# Shaping a Minibinder Against TraM

We start with a helical minibinder of 91 residues, set against the transcriptional repressor TraM from Agrobacterium fabrum.

Target sequence: MESEDATLTKKVELRPLVGLTRGLHPADLEKLTIDAIRAHRRLVEKADELFQALPESYKSGKEVGGPQHLCYIEASIEMHAQMSAVSTLISILGYIPNATVN

Starting design: PVLKDLRRELEEIRKENPELADKLLEVVNKMRREALSDPFILHETRMEIKRIAKEHGMAKRISRFKTIVSVLYHNIQVMGPEEVEAEDEQQ

A model of the two together, with the target as the first chain:
Amino acid sequence: MESEDATLTKKVELRPLVGLTRGLHPADLEKLTIDAIRAHRRLVEKADELFQALPESYKSGKEVGGPQHLCYIEASIEMHAQMSAVSTLISILGYIPNATVN
Amino acid sequence: PVLKDLRRELEEIRKENPELADKLLEVVNKMRREALSDPFILHETRMEIKRIAKEHGMAKRISRFKTIVSVLYHNIQVMGPEEVEAEDEQQ
């Protein structure tokens, strides 16, 4: 029992989440995971919108920096950081839950 | 393993719409081939999945599929495509 929890702690991206979720009822853990997935989807939508608005010169690498480029990079950072939390929670939960409400 | 989840979800979609499942598989396989070489492939993949699901009237049905694709892309970036495939083979 405890050996599986210790092994999971060593292999997940955000190890503190193992301790924070210890002892939670499976239904509560699933809810946390679904909420994290939904938050990730909102961040994806933001990053995609900013990517589509980004001029081609930034996508080709001919221009870099400035407020619009940094805004896209920031949104992308938030999206990927949230995915680390989602991935960790899925590892703790043991399966990918169905977040049916978009 | 995420690749097992992907195959199971595609089989469920295939029961409702075989053509959609085939097109979704093609899009995901392209993402897998280009994940390490195209920094924008995830944006393109998500846009294409949305387009073909809407074309087949299944935009709301593919919610779990979209999550699995995001997890797959993330795992390829974090551990590499060989390790993702090795986990599937161990299954």

The binder's third helix lies along target residues Val44, Asp48, Phe51 and Tyr72. Its fourth helix reaches from target Arg41 and the loop around Ile96 across to Met83 and Glu13. All structures and binding effects here are computed, and none has been tested by experiment.

Each design adds mutations to the best design so far, and only an improvement is carried forward.

## The two contact helices and a distant loop

Binder Phe40 rests against target Phe51 and Lys59, while binder Thr67 touches target Ile37 and hydrogen-bonds to Arg41. What is the net effect on binding of F40E with T67M?

Prediction: A net loss. Glu40 trades its packing for a hydrogen bond to target Tyr72, and Met67 keeps Ile37 but loses the bond to Arg41. Either sacrifice could be responsible.

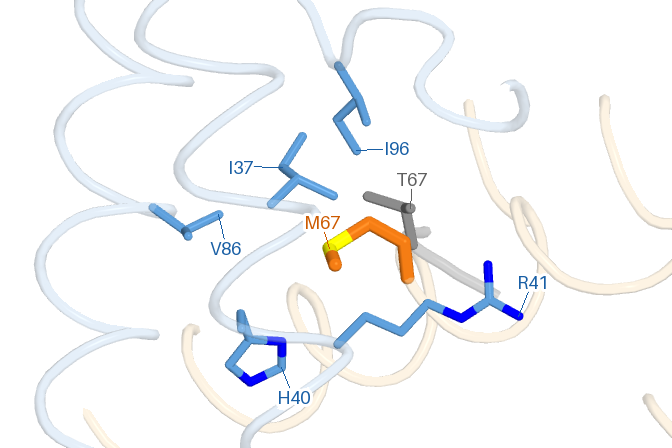
T67M, with the old side chain gray, the new one orange, and target Ile37, His40, Arg41, Val86 and Ile96 blue. Dashes in these pictures mark polar contacts in a single prediction; the description keeps to bonds found in a majority of the models.

Binder Asn17 sits in a loop with no lasting target contact. Does N17S lose or gain affinity?

Prediction: Neither gain nor loss. Ser17 also stays clear of the target, which probably explains the indifference.

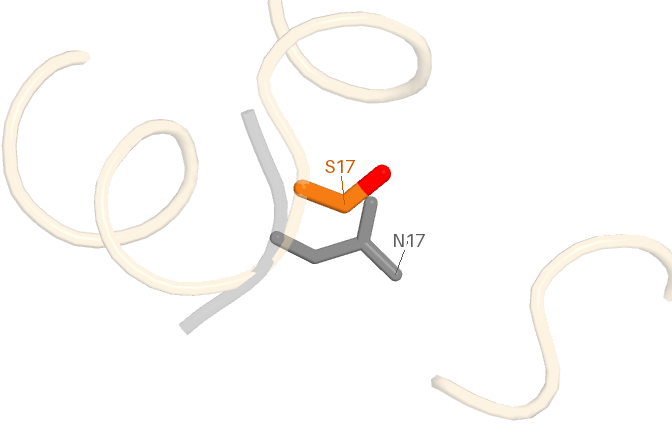
N17S, with no target residue near enough to draw.

Binder His74, in the fourth helix, hydrogen-bonds to target Glu13 and nestles against Glu13, Met83 and Ser84. Is the effect of H74N on affinity positive, negative, or null?

Prediction: Negative. Asn74 bonds to target Glu13 and Ser87 but packs only against Met83. The added hydrogen bond apparently cannot replace the fit of the ring.

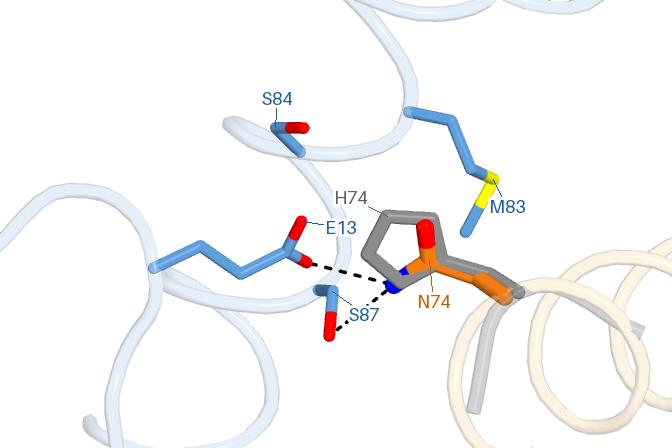
H74N beside target Glu13, Met83, Ser84 and Ser87.

## The third helix and the surface around target Asp48

Binder Arg7, in the first helix, has no regular target partner, while binder Met47 leans on target Gln52. What do R7K and M47I together do to binding?

Prediction: A net loss. Lys7 remains unengaged, and Ile47 only grazes Gln52. The shorter, branched isoleucine is the likelier cause, though the pairing prevents a firm assignment.

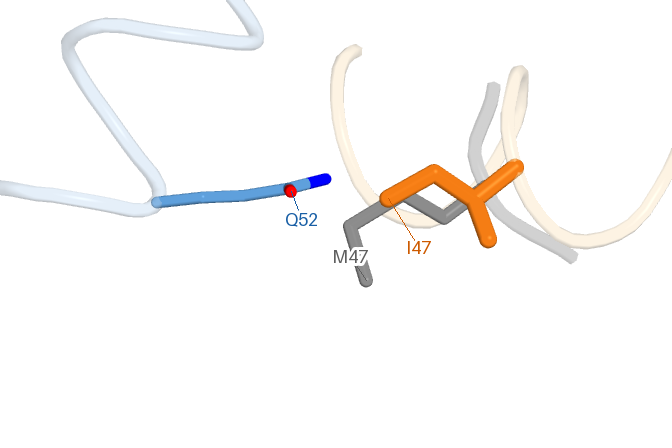
M47I beside target Gln52.

Binder Asp5 touches target Ile96. Binder His43 fits among target Ala47, Phe51 and Tyr72, hydrogen-bonding to Asp48 and Tyr72. Does a design with D5K and H43R lose or gain affinity?

Prediction: It loses a great deal. Lys5 still touches Ile96, but Arg43 lies against Asp48 and Phe51 without either hydrogen bond, and binder Arg46 loses its salt bridge to Asp48. Arginine may be too long for this niche.

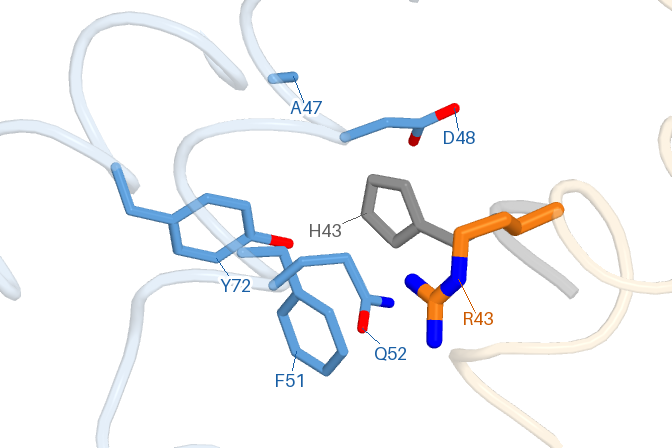
H43R among target Ala47, Asp48, Phe51, Gln52 and Tyr72.

One turn from that same His43, binder Arg46 touches target Val44 and pairs with Asp48. Is the effect of H43D with R46Y positive, negative, or null?

Prediction: Positive, making this the best design so far. Asp43 keeps target Phe51 and the bond to Tyr72, Tyr46 keeps Val44, and binder Glu44 now reaches Phe51. Both mutated positions lose their links to Asp48, so the contacts offer no simple explanation.

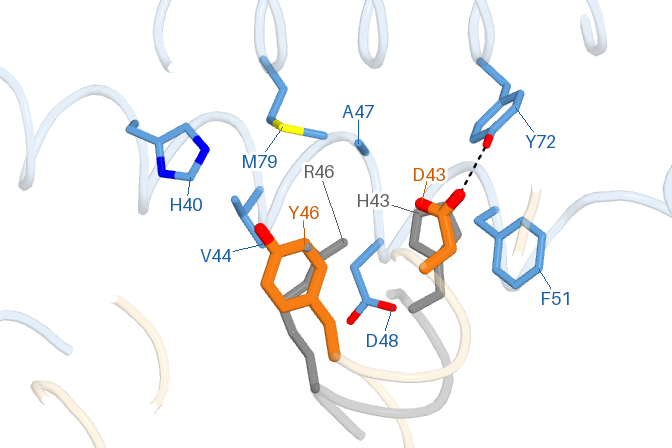
H43D and R46Y near target Val44, Asp48, Phe51 and Tyr72.

## The patch around target Met83

Return to binder His74, bonded to target Glu13 and seated against Met83 and Ser84. What is the net effect of H74F on binding?

Prediction: A large net loss. Phe74 keeps the packing and adds target Ser87, but cannot hydrogen-bond to Glu13. Taken with the asparagine result, this suggests that the site needs both a ring and a polar group.

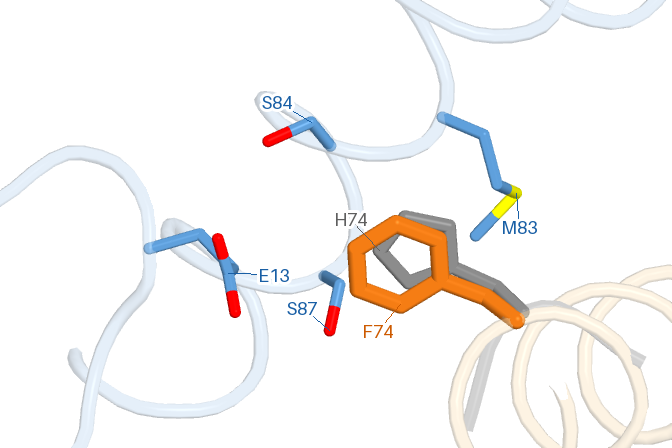
H74F beside target Glu13, Met83, Ser84 and Ser87.

Binder Phe40 currently contacts target Phe51, Lys59 and Tyr72; Met47 meets target Phe51 and Gln52; Lys50 brushes target Asp48; and Val71 sits on target Met83 and Ile96. Do F40M, M47H, K50E and V71Y together lose or gain affinity?

Prediction: They lose heavily. Met40 retains only Phe51, His47 bonds to Asp48 and Gln52, Glu50 finds no stable partner, and Tyr71 adds target Ser87 and Ile90. Binder Asp43 also loses its bond to Tyr72. The third helix may be unsettled, but no single mutation can be blamed.

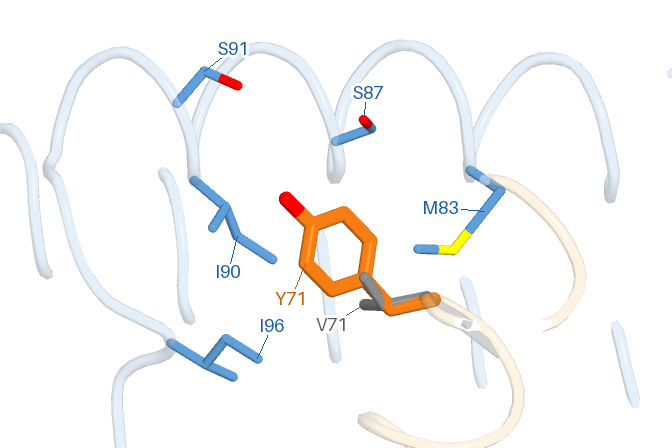
V71Y among target Met83, Ser87, Ile90, Ser91 and Ile96.

## Along the target helix bearing Arg41 and Val44

Binder Tyr46 lies against target Val44. Is the effect of Y46T positive, negative, or null?

Prediction: Null, so Tyr46 stays. Thr46 touches target Val44 and Asp48, suggesting that an aromatic ring is dispensable here.

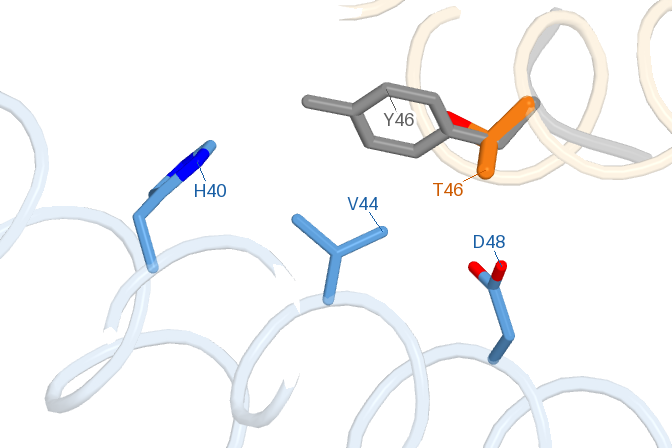
Y46T beside target His40, Val44 and Asp48.

Binder Asp5 skims target Ile96, loop residue Asp38 has no stable partner, and Met47 meets target Phe51 and Gln52. Binder Ser63 bonds through its backbone to target Arg41, and also to the backbone of Val101. What is the net effect of D5T, D38N, M47D and S63E?

Prediction: No net effect on binding. Thr5 and Asn38 change little. Glu63 forms a salt bridge with Arg41 but approaches target Glu45, while Asp47 bonds to Gln52 but approaches target Asp48. New attractions and repulsions may cancel.

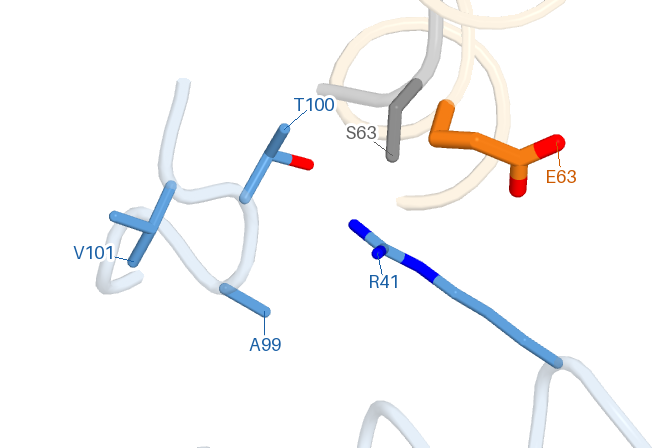
S63E near target Arg41, Ala99, Thr100 and Val101.

## Between target Tyr72 and Glu13

Binder Asp43 touches target Phe51 and bonds to Tyr72. In the binder's fourth helix, Thr67 engages target Ile37 and Arg41, Ile68 grazes target Ile96, and Val71 covers target Met83 and Ile96. Does affinity fall or rise with D43M, T67W, I68L and V71I?

Prediction: It falls sharply. Met43 and Trp67 spread over more of the target but give up the hydrogen bonds to Tyr72 and Arg41, and neither Leu68 nor Ile71 holds Ile96. Added hydrophobic bulk seems a poor substitute for those specific contacts.

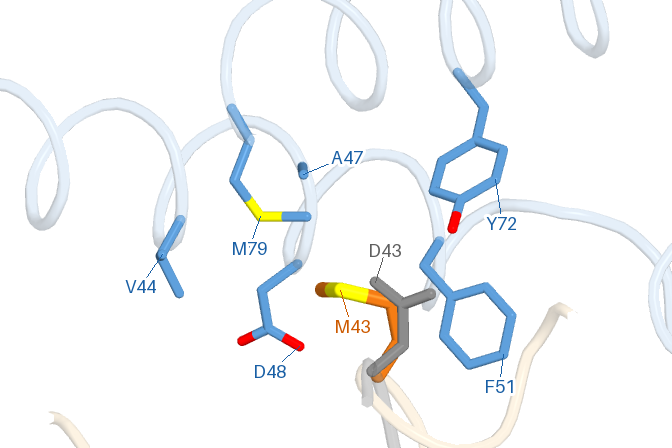
D43M among target Ala47, Asp48, Phe51, Tyr72 and Met79.

Binder Lys66 lies against target Arg41, a like charge, while binder His74 holds its bond to target Glu13. Is the effect of K66L with H74F positive, negative, or null?

Prediction: Strongly negative. Leu66 makes no lasting contact, and Phe74 again packs without bonding to Glu13. Any relief from charge repulsion appears too small to offset H74F.

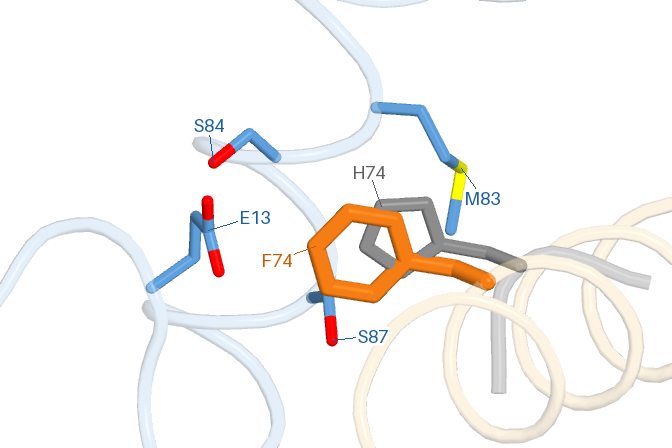
H74F with target Glu13, Met83, Ser84 and Ser87.

Binder Asp43 still rests on target Phe51 and bonds to Tyr72. What does D43H do to binding overall?

Prediction: A net gain, and the best design so far now pairs His43 with Tyr46. The histidine bonds to target Asp48 and Tyr72 and fits against Ala47, Phe51 and Met79. A compact hydrogen-bond donor probably suits Asp48 better than another acid does. In hindsight, R46Y likely supplies the earlier gain despite H43D.

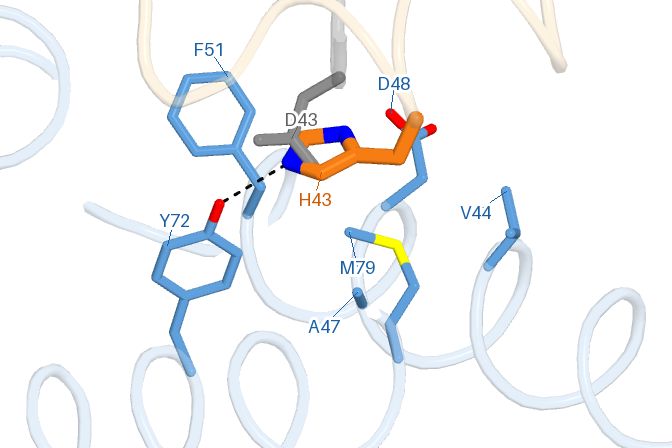
D43H among target Ala47, Asp48, Phe51, Tyr72 and Met79.

## Target Arg41 and the neighbouring loop

Binder Ser63 now hydrogen-bonds to target Arg41 and the backbone of Ala99 and Thr100. Does S63W lose or gain affinity?

Prediction: It loses affinity. Trp63 merely leans on Arg41. Serine and glutamate both make polar contacts here, and the loss of these plausibly explains the cost.

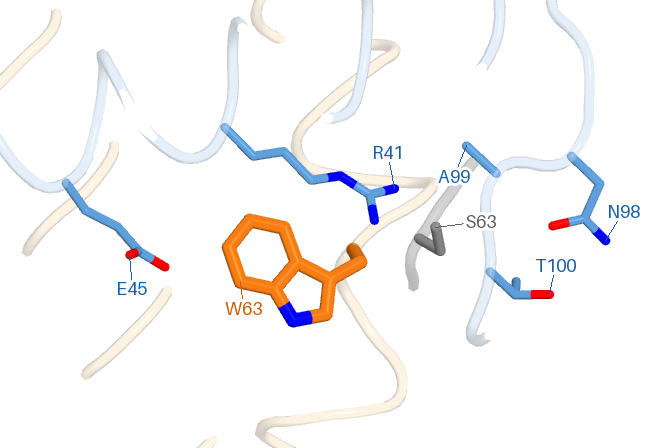
S63W near target Arg41, Glu45, Asn98, Ala99 and Thr100.

Binder Tyr46 contacts target Arg41 and Val44, while binder Val71 now only brushes target Met83, Ile90 and Ile96. Is the effect of Y46R with V71L positive, negative, or null?

Prediction: Null. Arg46 forms salt bridges with target Glu45 and Asp48, and Leu71 settles against target Met83, Ser87 and Ile96. Binder Leu42 and His43 lose touch with target Met79, perhaps offsetting those additions.

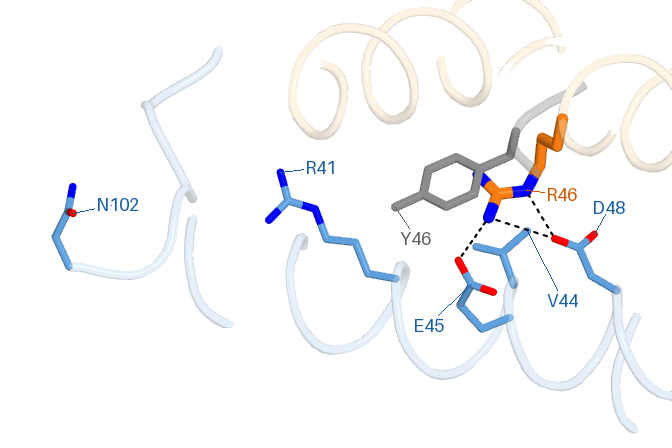
Y46R near target Arg41, Val44, Glu45 and Asp48.

Binder Tyr46 still meets target Arg41 and Val44. Binder Arg64 touches target Ile96 and Asn98, bonding to the Ile96 backbone; Thr67 touches target Ile37 and Ile96 and bonds to Arg41; and Ser70 contacts target Met83. What is the net effect of Y46R, R64F, T67D and S70A?

Prediction: A slight net gain in binding, and all four are kept. Phe64 lies along target Ile96, Pro97 and Asn98. Asp67 forms a salt bridge with target Arg41, as Arg46 does with target Asp48, while Ala70 only skims target His40 and Met83. Loop packing and charge pairing may both help, but neither is isolated.

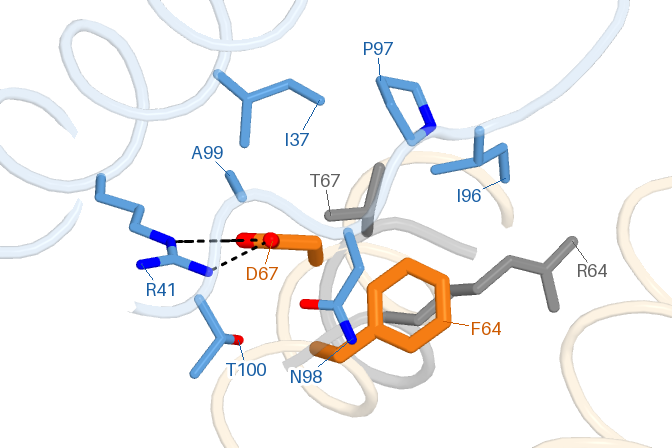
R64F and T67D beside target Ile37, Arg41, Ile96, Pro97 and Asn98.

## The whole interface

That design is the best overall: PVLKDLRRELEEIRKENPELADKLLEVVNKMRREALSDPFILHETRMEIKRIAKEHGMAKRISFFKDIVAVLYHNIQVMGPEEVEAEDEQQ

Positions 43 and 46 have returned to their original residues, leaving R64F, T67D and S70A as the only differences from the start. The design is predicted to bind far better than the starting one, with a confidently modelled interface.

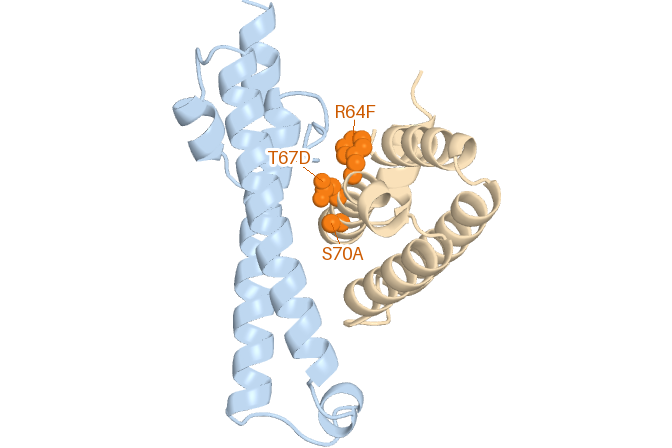
The final complex, with the target pale blue, the binder pale orange, and side chains that differ from the start as orange spheres.

So what does TraM want from a binder? The predictions favor a histidine on each contact helix: binder His43 bonding to target Asp48 and Tyr72, and binder His74 bonding to target Glu13 beside Met83. As a group, they favor an aromatic residue at binder position 64 along the target loop, an acid at 67 facing target Arg41, and alanine at 70.

Binder Phe40, Met47 and Val71 supply the surrounding packing. Position 46 accepts several side chains, all touching target Val44, and position 63 appears to prefer a polar one.

The predictions argue against replacing His74 with asparagine or phenylalanine, His43 with aspartate, or Ser63 with tryptophan. Arginine or methionine at 43, bulky hydrophobic residues at 67 and tyrosine at 71 also look unfavorable, though they appear only alongside other mutations. On this modelled surface, broader packing seldom repays the loss of a well-placed polar contact.